Client: The target is a cyclase from Leptospira.

Target sequence: MESEFICKSIFDCDVERLFAFHESPNGFASLVGADSNVEVIQKPGNIRPGAIAILKVRPFPFFSWTWIAEHLEYSQNERFVDIQKKGPFPFFLHEHLFSPTEGGRSQLEDRIFFEAPIHFLSSPVVLSMLKKQFLKRHEITAKQLSVSWKNVTCGPKDSF

Starting minibinder sequence: MILTKVTKDMTREERIRIYMENYKEVQKQFDKFEKFLYSKYKDPTPEQMLEALVEYVKKNKLSKSMARQLLIIVKAFMR

The two are predicted to dock like this:
Amino acid sequence: MESEFICKSIFDCDVERLFAFHESPNGFASLVGADSNVEVIQKPGNIRPGAIAILKVRPFPFFSWTWIAEHLEYSQNERFVDIQKKGPFPFFLHEHLFSPTEGGRSQLEDRIFFEAPIHFLSSPVVLSMLKKQFLKRHEITAKQLSVSWKNVTCGPKDSF
Amino acid sequence: MILTKVTKDMTREERIRIYMENYKEVQKQFDKFEKFLYSKYKDPTPEQMLEALVEYVKKNKLSKSMARQLLIIVKAFMR
């Protein structure tokens, strides 16, 4: 069964600045590397279609797996998309959506479409983990850009 | 199996569905490749894995797009 997660926040900077942080290799490393259970083995570089990121994920002592992500779509200052190539999920696709908002501010919406590995982690557990992870990522984004921010929503999509 | 090409004419929902379907086809093919690989080697080296992939692609007449997807996965495990 497929699930969808959304985390949307507004930042006090223009969309170009918000996007530039997220497309940078050091921005990627700052956001992913803040999770002590994740090691960046290979940064995605330019994040254009075909770019590859490789992570080592260690959620518990003595347990690790390799997560491979491939970038699929890129539109400057608007959107980029990546997909799990290899990892623990039956399916995991991540859209990063950017748009200008009122007052010269900008919005980031992280959308994740996934199928939970139900023999290992249920969908509610995954959604809870994603909520914690993406709230932290949006907080880090604001801190790295030295701007104020507000979370608008973060949780499962209610498209029933 | 030939993977479905995503085009800019498609809606977001159509593109995501295709990405999901292609991903699942690649995973099925990779599972078959793994069986082939371990039928040849008990504990393959990275070089043996790559050699086996080249042979597997030729033997099964895999499309360029599928072969590329399998290579992405194999190269990541060689790191």

Consultant: All structures and binding effects discussed here are predictions, not measurements.

Client: What does Arg17Lys/Tyr19Phe do to the binder?

Consultant: In helix 1, Arg17 has no lasting target contact, while Tyr19 lies against target Leu72, Glu73 and Leu93 and hydrogen-bonds to that glutamate. The modelled interface deteriorates. Phe19 keeps the packing but lacks the bonding hydroxyl, which is the likelier cost. The starting design remains the parent sequence.

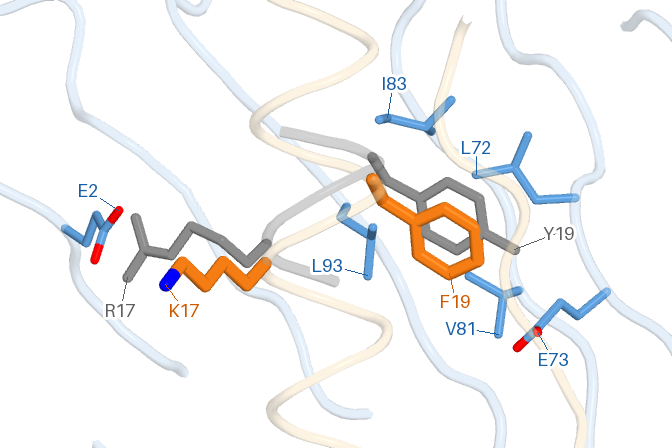
Tyr19Phe and Arg17Lys with target Leu72, Glu73 and Leu93; old side chains are gray, new ones orange and target residues blue. Only one of the repeated predictions is pictured each time, with dashes for its possible hydrogen bonds; the text goes by what most predictions agree on, which may be fewer bonds.

Client: And Ile16Asp/Met20Ala?

Consultant: Both helix 1 residues touch target Phe113, and Met20 also meets target Glu2 and Phe91. The modelled interface deteriorates sharply, and the binder cannot be placed reliably. Adding charge and removing bulk probably leaves this aromatic patch poorly covered.

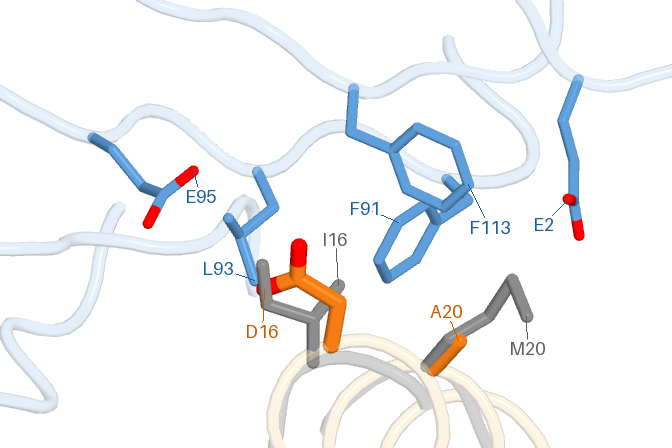
Ile16Asp/Met20Ala, overlaid on the parent pose, with target Glu2, Phe91 and Phe113.

Client: What about Ser65Glu/Gln69Glu?

Consultant: In helix 3, Ser65 has no regular partner, and Gln69 hydrogen-bonds to target Lys85. Here the modelled interface improves. Glu69 forms a salt bridge with that lysine, which plausibly outweighs repulsion from nearby target Glu70; Glu65 stays unengaged. Both replacements enter the parent sequence.

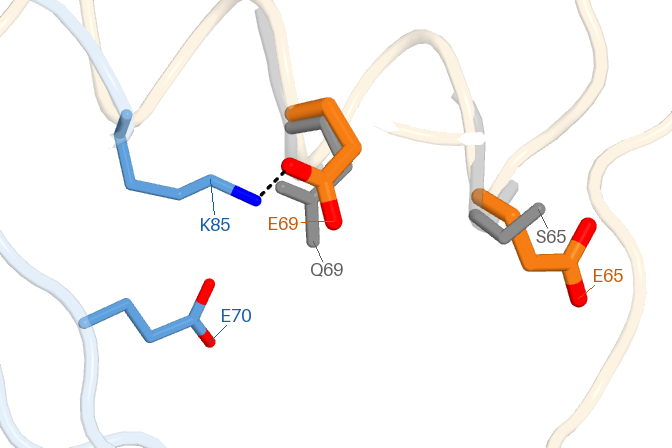
Gln69Glu and Ser65Glu with target Glu70 and Lys85.

Client: How does Phe30Tyr/Glu69Tyr fare?

Consultant: Phe30, in helix 1, rests on target Lys86, and Glu69 pairs with target Lys85. The modelled interface deteriorates greatly, leaving no trustworthy pose. Tyrosine cannot supply the negative charge for that salt bridge, though the added hydroxyl at position 30 may also matter.

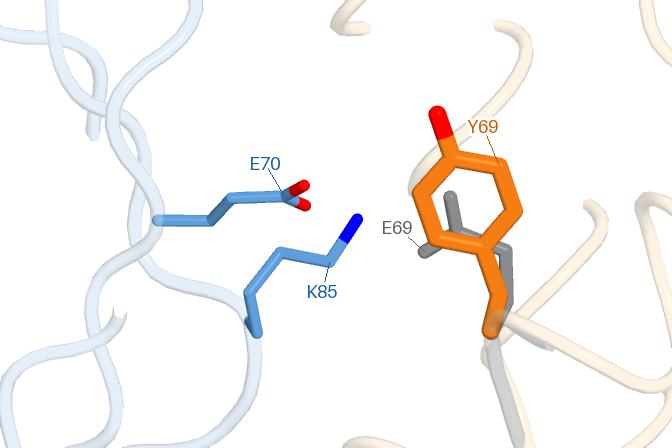
Glu69Tyr, overlaid on the parent pose, with target Glu70 and Lys85.

Client: What happens with Ile16Trp/Tyr19Lys?

Consultant: Ile16 touches target Phe113, while Tyr19 spans target Leu72, Glu73 and Leu93. This variant's modelled interface deteriorates severely. Lys19 forms a salt bridge with target Glu73 but leaves Leu93. Trp16 adds target Leu93 and Glu95, while binder Arg12 loses contacts, including its bridge to target Glu4. Lysine may substitute poorly for a ring, and tryptophan may crowd its neighbour.

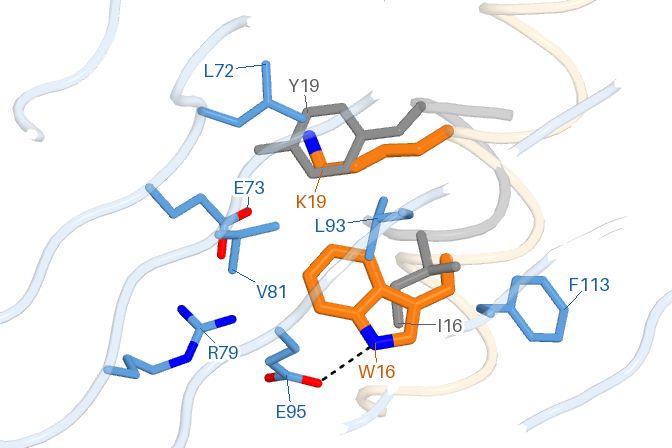
Tyr19Lys and Ile16Trp with target Leu72, Glu73, Leu93, Glu95 and Phe113.

Client: And Arg12Leu/Ile73Val?

Consultant: Arg12, in helix 1, forms salt bridges with target Glu4 and Glu95; Ile73, in helix 3, leans on target Lys86. The modelled interface deteriorates. Val73 retains its contact, whereas Leu12 merely rests against target Glu95, so lost charge pairing is the likely cause.

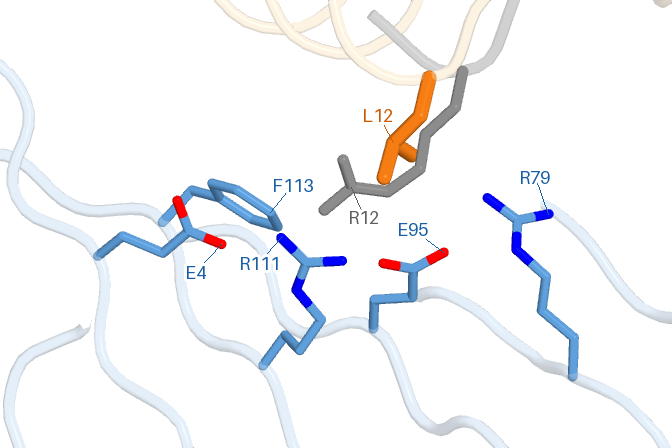
Arg12Leu with target Glu4, Glu95, Arg111 and Phe113.

Client: What comes of Arg15Leu/Phe30His/Arg79Phe?

Consultant: Arg15, in helix 1, has a salt bridge to target Glu73, and Phe30 contacts target Lys86. Binder Arg79, in the terminal loop, touches target Ile41 and hydrogen-bonds to target Gln42. The modelled interface deteriorates markedly. Leu15 and His30 only graze their partners, and Phe79 meets target Ile41 and Ile54 without the hydrogen bond. Several losses probably add up.

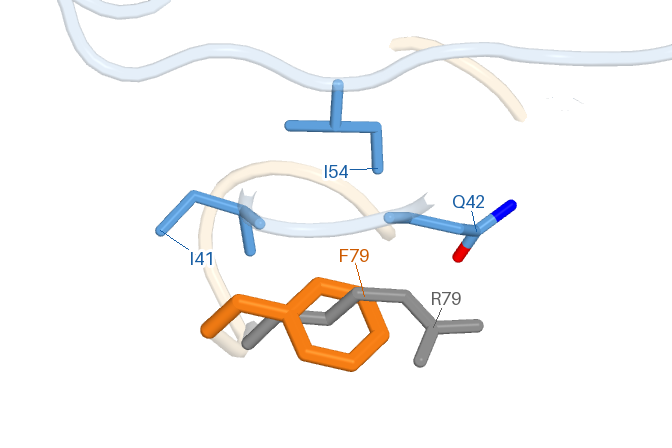
Binder Arg79Phe with target Ile41, Gln42 and Ile54.

Client: How about Tyr19Glu/Tyr23Phe/Arg79Ile?

Consultant: Tyr19 and Arg79 bond to target Glu73 and Gln42, respectively. Tyr23, in helix 1, lies against target Lys85, Pro90 and Phe91, bonding to target Gln84 and the Phe89 backbone. The modelled interface deteriorates substantially. All those hydrogen bonds disappear, Glu19 touches only target Leu72, and Ile79 skims the surface. An acid probably also suits the neighbourhood of target Glu73 badly.

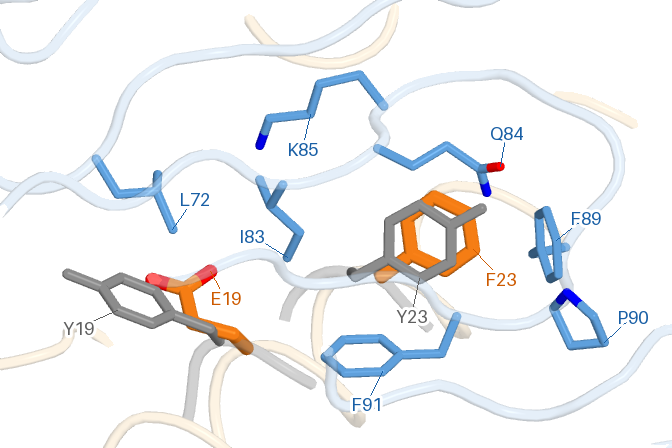
Tyr23Phe and Tyr19Glu with target Leu72, Gln84, Lys85, Pro90 and Phe91.

Client: What does Lys24Thr/Arg79Ser change?

Consultant: Lys24, in helix 1, forms a salt bridge with target Glu115, and binder Arg79 reaches target Ile41 and Gln42. With this pair, the modelled interface deteriorates. Neither new residue holds a target contact, suggesting that these short, neutral side chains lack the necessary reach or charge.

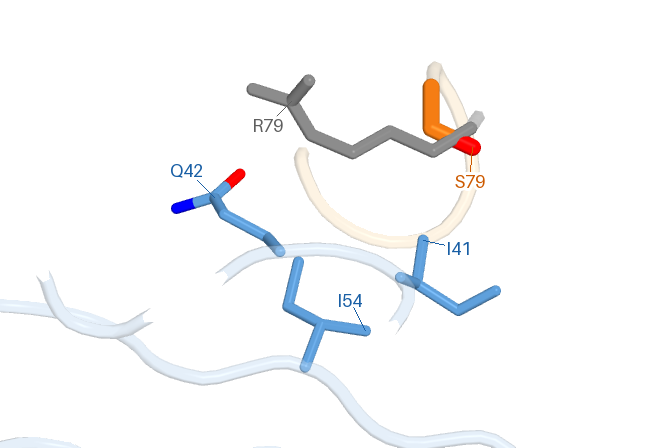
Binder Arg79Ser with target Ile41, Gln42 and Ile54.

Client: And Ile16Val/Phe30Leu?

Consultant: Ile16 sits against target Phe113, and Phe30 against target Lys86. The modelled interface is essentially unchanged. Val16 keeps its contact, while Leu30 just brushes the lysine. Both positions seem to tolerate somewhat smaller hydrophobic residues, but the parent sequence stays as it is.

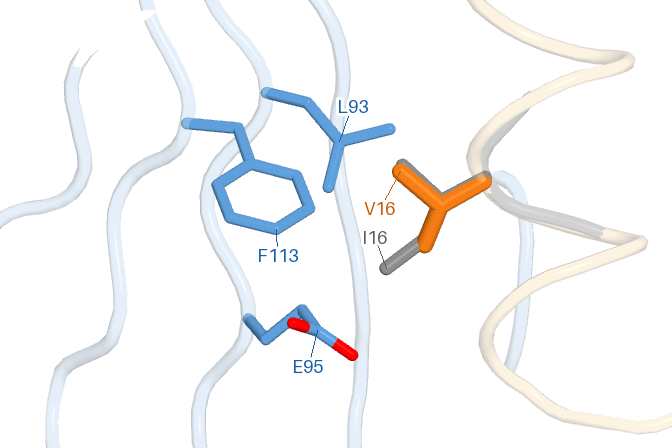
Ile16Val with target Leu93, Glu95 and Phe113.

Client: What is predicted for Tyr19Arg/Tyr23Ser/Glu25Leu?

Consultant: The tyrosines pack and hydrogen-bond around target Glu73 and Gln84, respectively; Glu25, also in helix 1, has no stable partner. The modelled interface deteriorates drastically, with no dependable pose to inspect. Losing Tyr19 fits the earlier setbacks, but no replacement can be singled out.

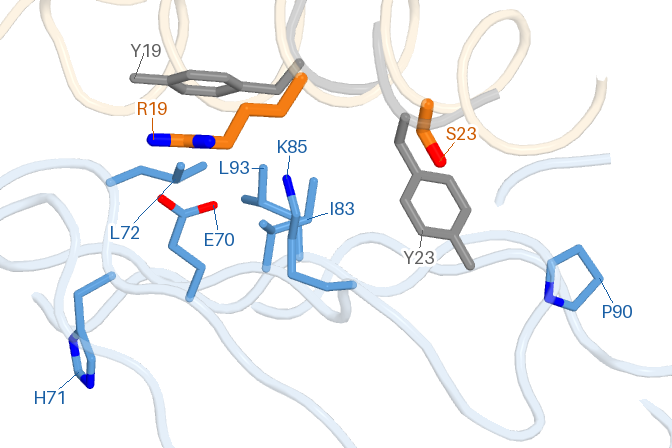
Tyr23Ser and Tyr19Arg, overlaid on the parent pose, with target Leu72, Lys85, Pro90 and Leu93.

Client: What about Met20Tyr/Tyr23Ser?

Consultant: Met20 touches target Glu2 and Phe91, while Tyr23 bonds to target Gln84 and the Phe89 backbone. The modelled interface improves, and this variant becomes the parent sequence. Tyr20 keeps methionine's contacts and adds packing and a hydrogen bond with target Glu115. Ser23 touches only target Phe91. The gain at position 20 may outweigh those lost bonds, and Tyr23 is evidently dispensable here.

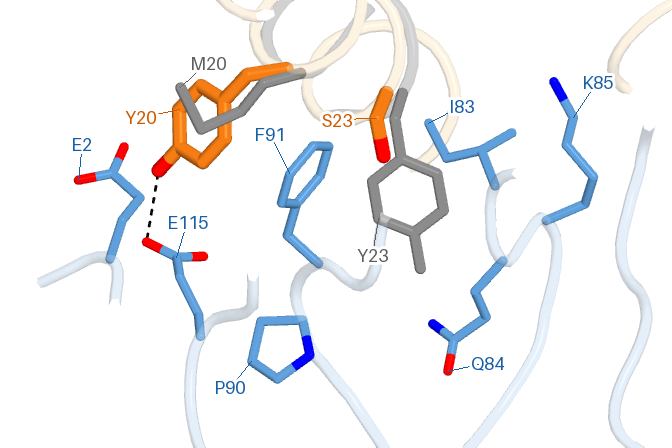
Tyr23Ser and Met20Tyr with target Glu2, Gln84, Phe91 and Glu115.

Client: How does Arg15Ile/Ile72Phe/Ala76Gly compare?

Consultant: Arg15 pairs with target Glu73. In helix 3, Ile72 contacts target Ile52 and Lys85, and Ala76 contacts target Ile54 and Ile68. The modelled interface deteriorates, and the binder shifts. Phe72 adds target Ile68, Gly76 trades its packing for a backbone hydrogen bond to target Lys86, and Ile15 loses the salt bridge. That loss may contribute, although the movement obscures individual effects.

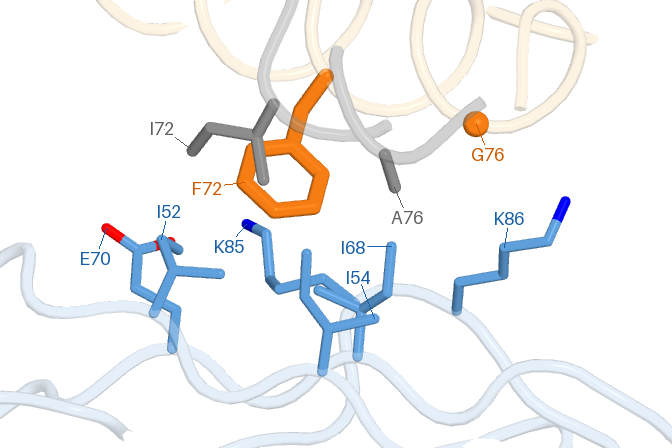
Ile72Phe and Ala76Gly with target Ile52, Ile54, Ile68, Lys85 and Lys86.

Client: And Arg17Leu/Arg79Tyr?

Consultant: Arg17 makes no persistent contact, whereas binder Arg79 lies on target Ile41 and bonds to target Gln42. The modelled interface deteriorates steeply, and the binder's placement becomes uncertain. A rigid ring may suit this end poorly, though an effect of Leu17 on the binder itself remains possible.

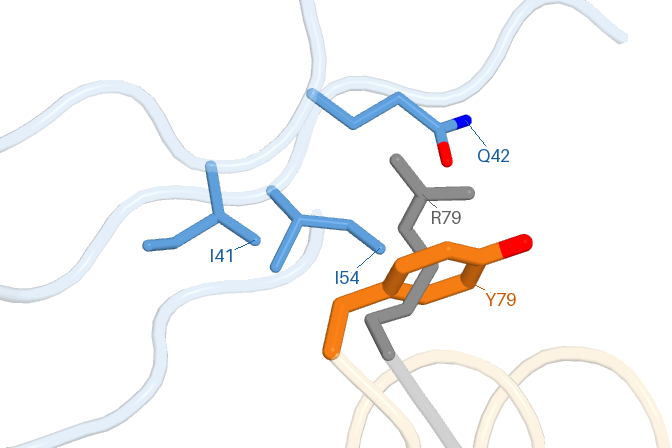
Binder Arg79Tyr, overlaid on the parent pose, with target Ile41, Gln42 and Ile54.

Client: What follows from Tyr20Lys/Ile73Ala?

Consultant: Tyr20 engages target Glu2, Phe91 and Glu115, and Ile73 touches target Lys86. The modelled interface deteriorates by a wide margin. Lys20 gains a salt bridge to target Glu2, but both it and binder Lys24 lose their bonds to target Glu115. Ala73 falls out of contact. One new charge pair apparently cannot repay these losses.

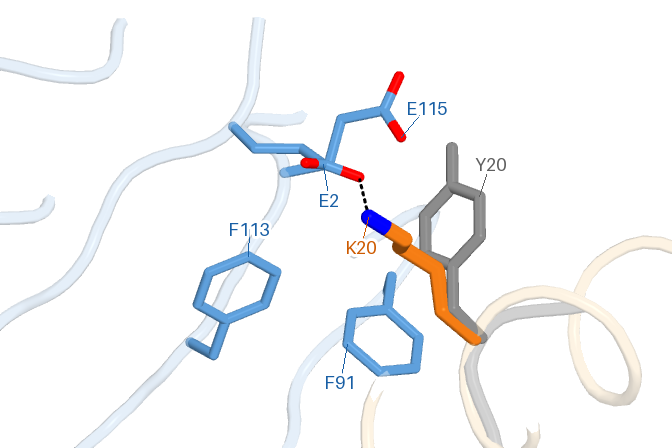
Tyr20Lys with target Glu2, Phe91, Phe113 and Glu115.

Client: How about Arg12Met/Ser23Phe?

Consultant: Arg12 bridges to target Glu4 and Glu95, and Ser23 touches target Phe91. In this variant the modelled interface deteriorates. Met12 lies against target Val81 and Glu95, and Phe23 adds target Lys85. As with leucine at position 12, hydrophobic packing seems unable to replace the salt bridges.

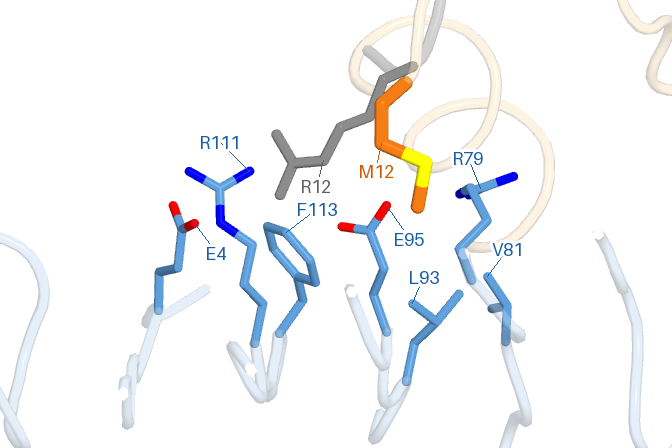
Arg12Met with target Glu4, Val81 and Glu95.

Client: What does Gln27Met/Ala67Gly do?

Consultant: Gln27, in helix 1, grazes target Pro90, and Ala67, in helix 3, has no consistent partner. The modelled interface holds about level. Met27 only brushes target Lys85 and Lys86, and Gly67 remains unengaged, so both positions appear peripheral. Neither replacement is kept.

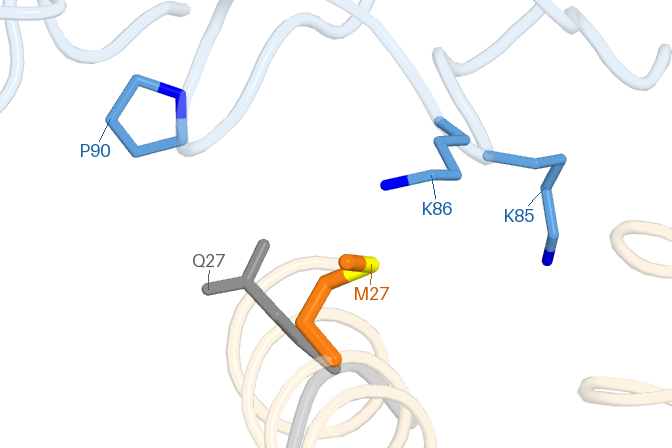
Gln27Met with target Lys85, Lys86 and Pro90.

Client: And Ile72Lys/Phe77Leu/Arg79Lys?

Consultant: Ile72 touches target Ile52 and Lys85; Phe77, also in helix 3, currently lacks a firm contact; binder Arg79 meets target Ile41 and Gln42. The modelled interface improves. Lys72 forms a salt bridge with target Glu70, Leu77 settles against target Thr66 and Ile68, and Lys79 keeps the bond to target Gln42 while touching target Ile54. Charge pairing and a better hydrophobic fit may both help. All three replacements join the parent sequence.

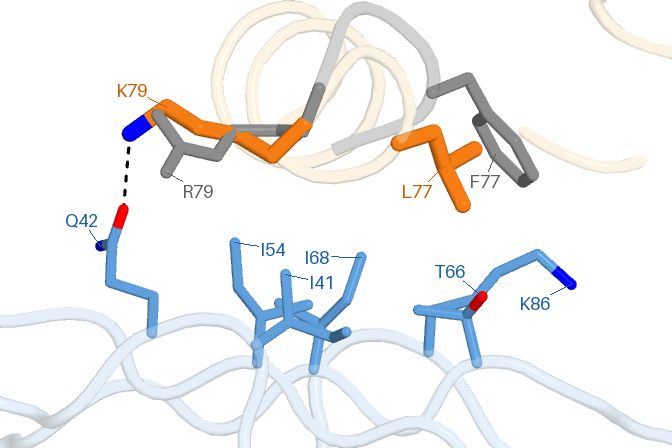
Binder Arg79Lys and Phe77Leu with target Gln42, Ile54, Thr66 and Ile68.

Client: What about Gln27Phe/Met49Lys/Ala76Gly?

Consultant: Gln27 now hydrogen-bonds to the backbone of target Pro90, Met49 in helix 2 has no regular partner, and Ala76 rests on target Ile54 and Ile68. There is little change in the modelled interface. Phe27 and Lys49 hold no contacts, and Gly76 scarcely reaches the isoleucines, suggesting that the lost interactions contribute little. The parent sequence is retained.

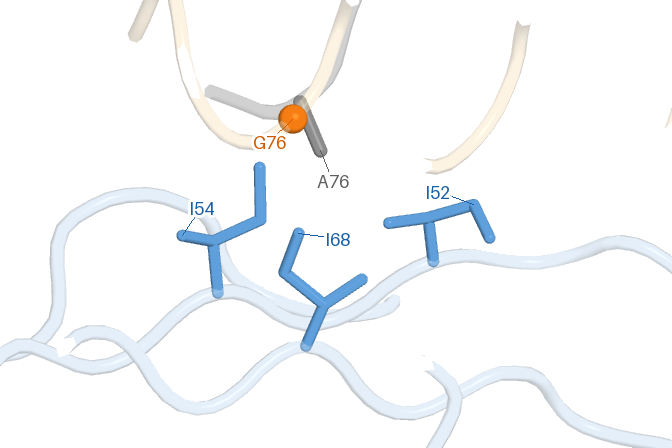
Ala76Gly with target Ile52, Ile54 and Ile68.

Client: Which design is best overall?

Consultant: It is the one carrying Met20Tyr/Tyr23Ser/Ser65Glu/Gln69Glu/Ile72Lys/Phe77Leu/Arg79Lys. Its modelled interface improves greatly on the start and is predicted with confidence.

Final sequence: MILTKVTKDMTREERIRIYYENSKEVQKQFDKFEKFLYSKYKDPTPEQMLEALVEYVKKNKLSKEMARELLKIVKALMK

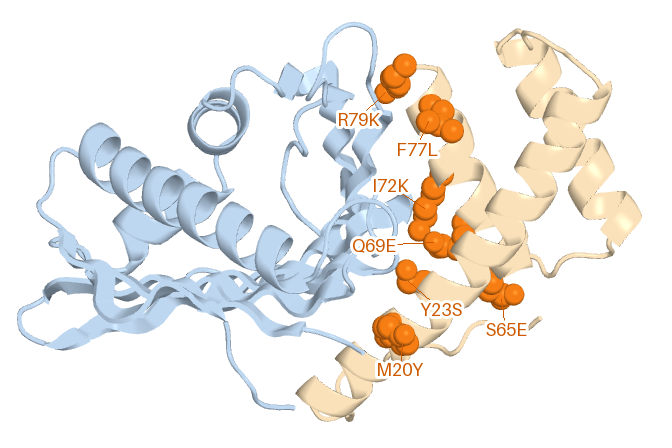
The final complex, with the target pale blue, the binder pale orange and side chains that differ from the start as orange spheres.

Client: What does this target want from a binder?

Consultant: On helix 1, the predictions favor tyrosines at 19 and 20, each combining ring packing with a hydrogen bond to a target glutamate, Glu73 and Glu115 respectively. Around them, positive residues at 12, 15 and 24 pair with target Glu95, Glu73 and Glu115, and a modest hydrophobic residue at 16 covers target Phe113.

On helix 3, they favor glutamate at 69 opposite target Lys85, lysine at 72 opposite target Glu70, and aliphatic side chains at 73 and 77. Position 79 does best with arginine or lysine, both long enough to hydrogen-bond to target Gln42. Positions 23, 27 and 76 appear more forgiving.

The predictions argue against replacing either key tyrosine, making 12 or 15 hydrophobic, putting an acid or a bulky ring at 16, and using short, aliphatic or aromatic residues at 79. Because every variant combines replacements, these preferences are inferences, firmest where several variants agree, as at 12, 19 and 79.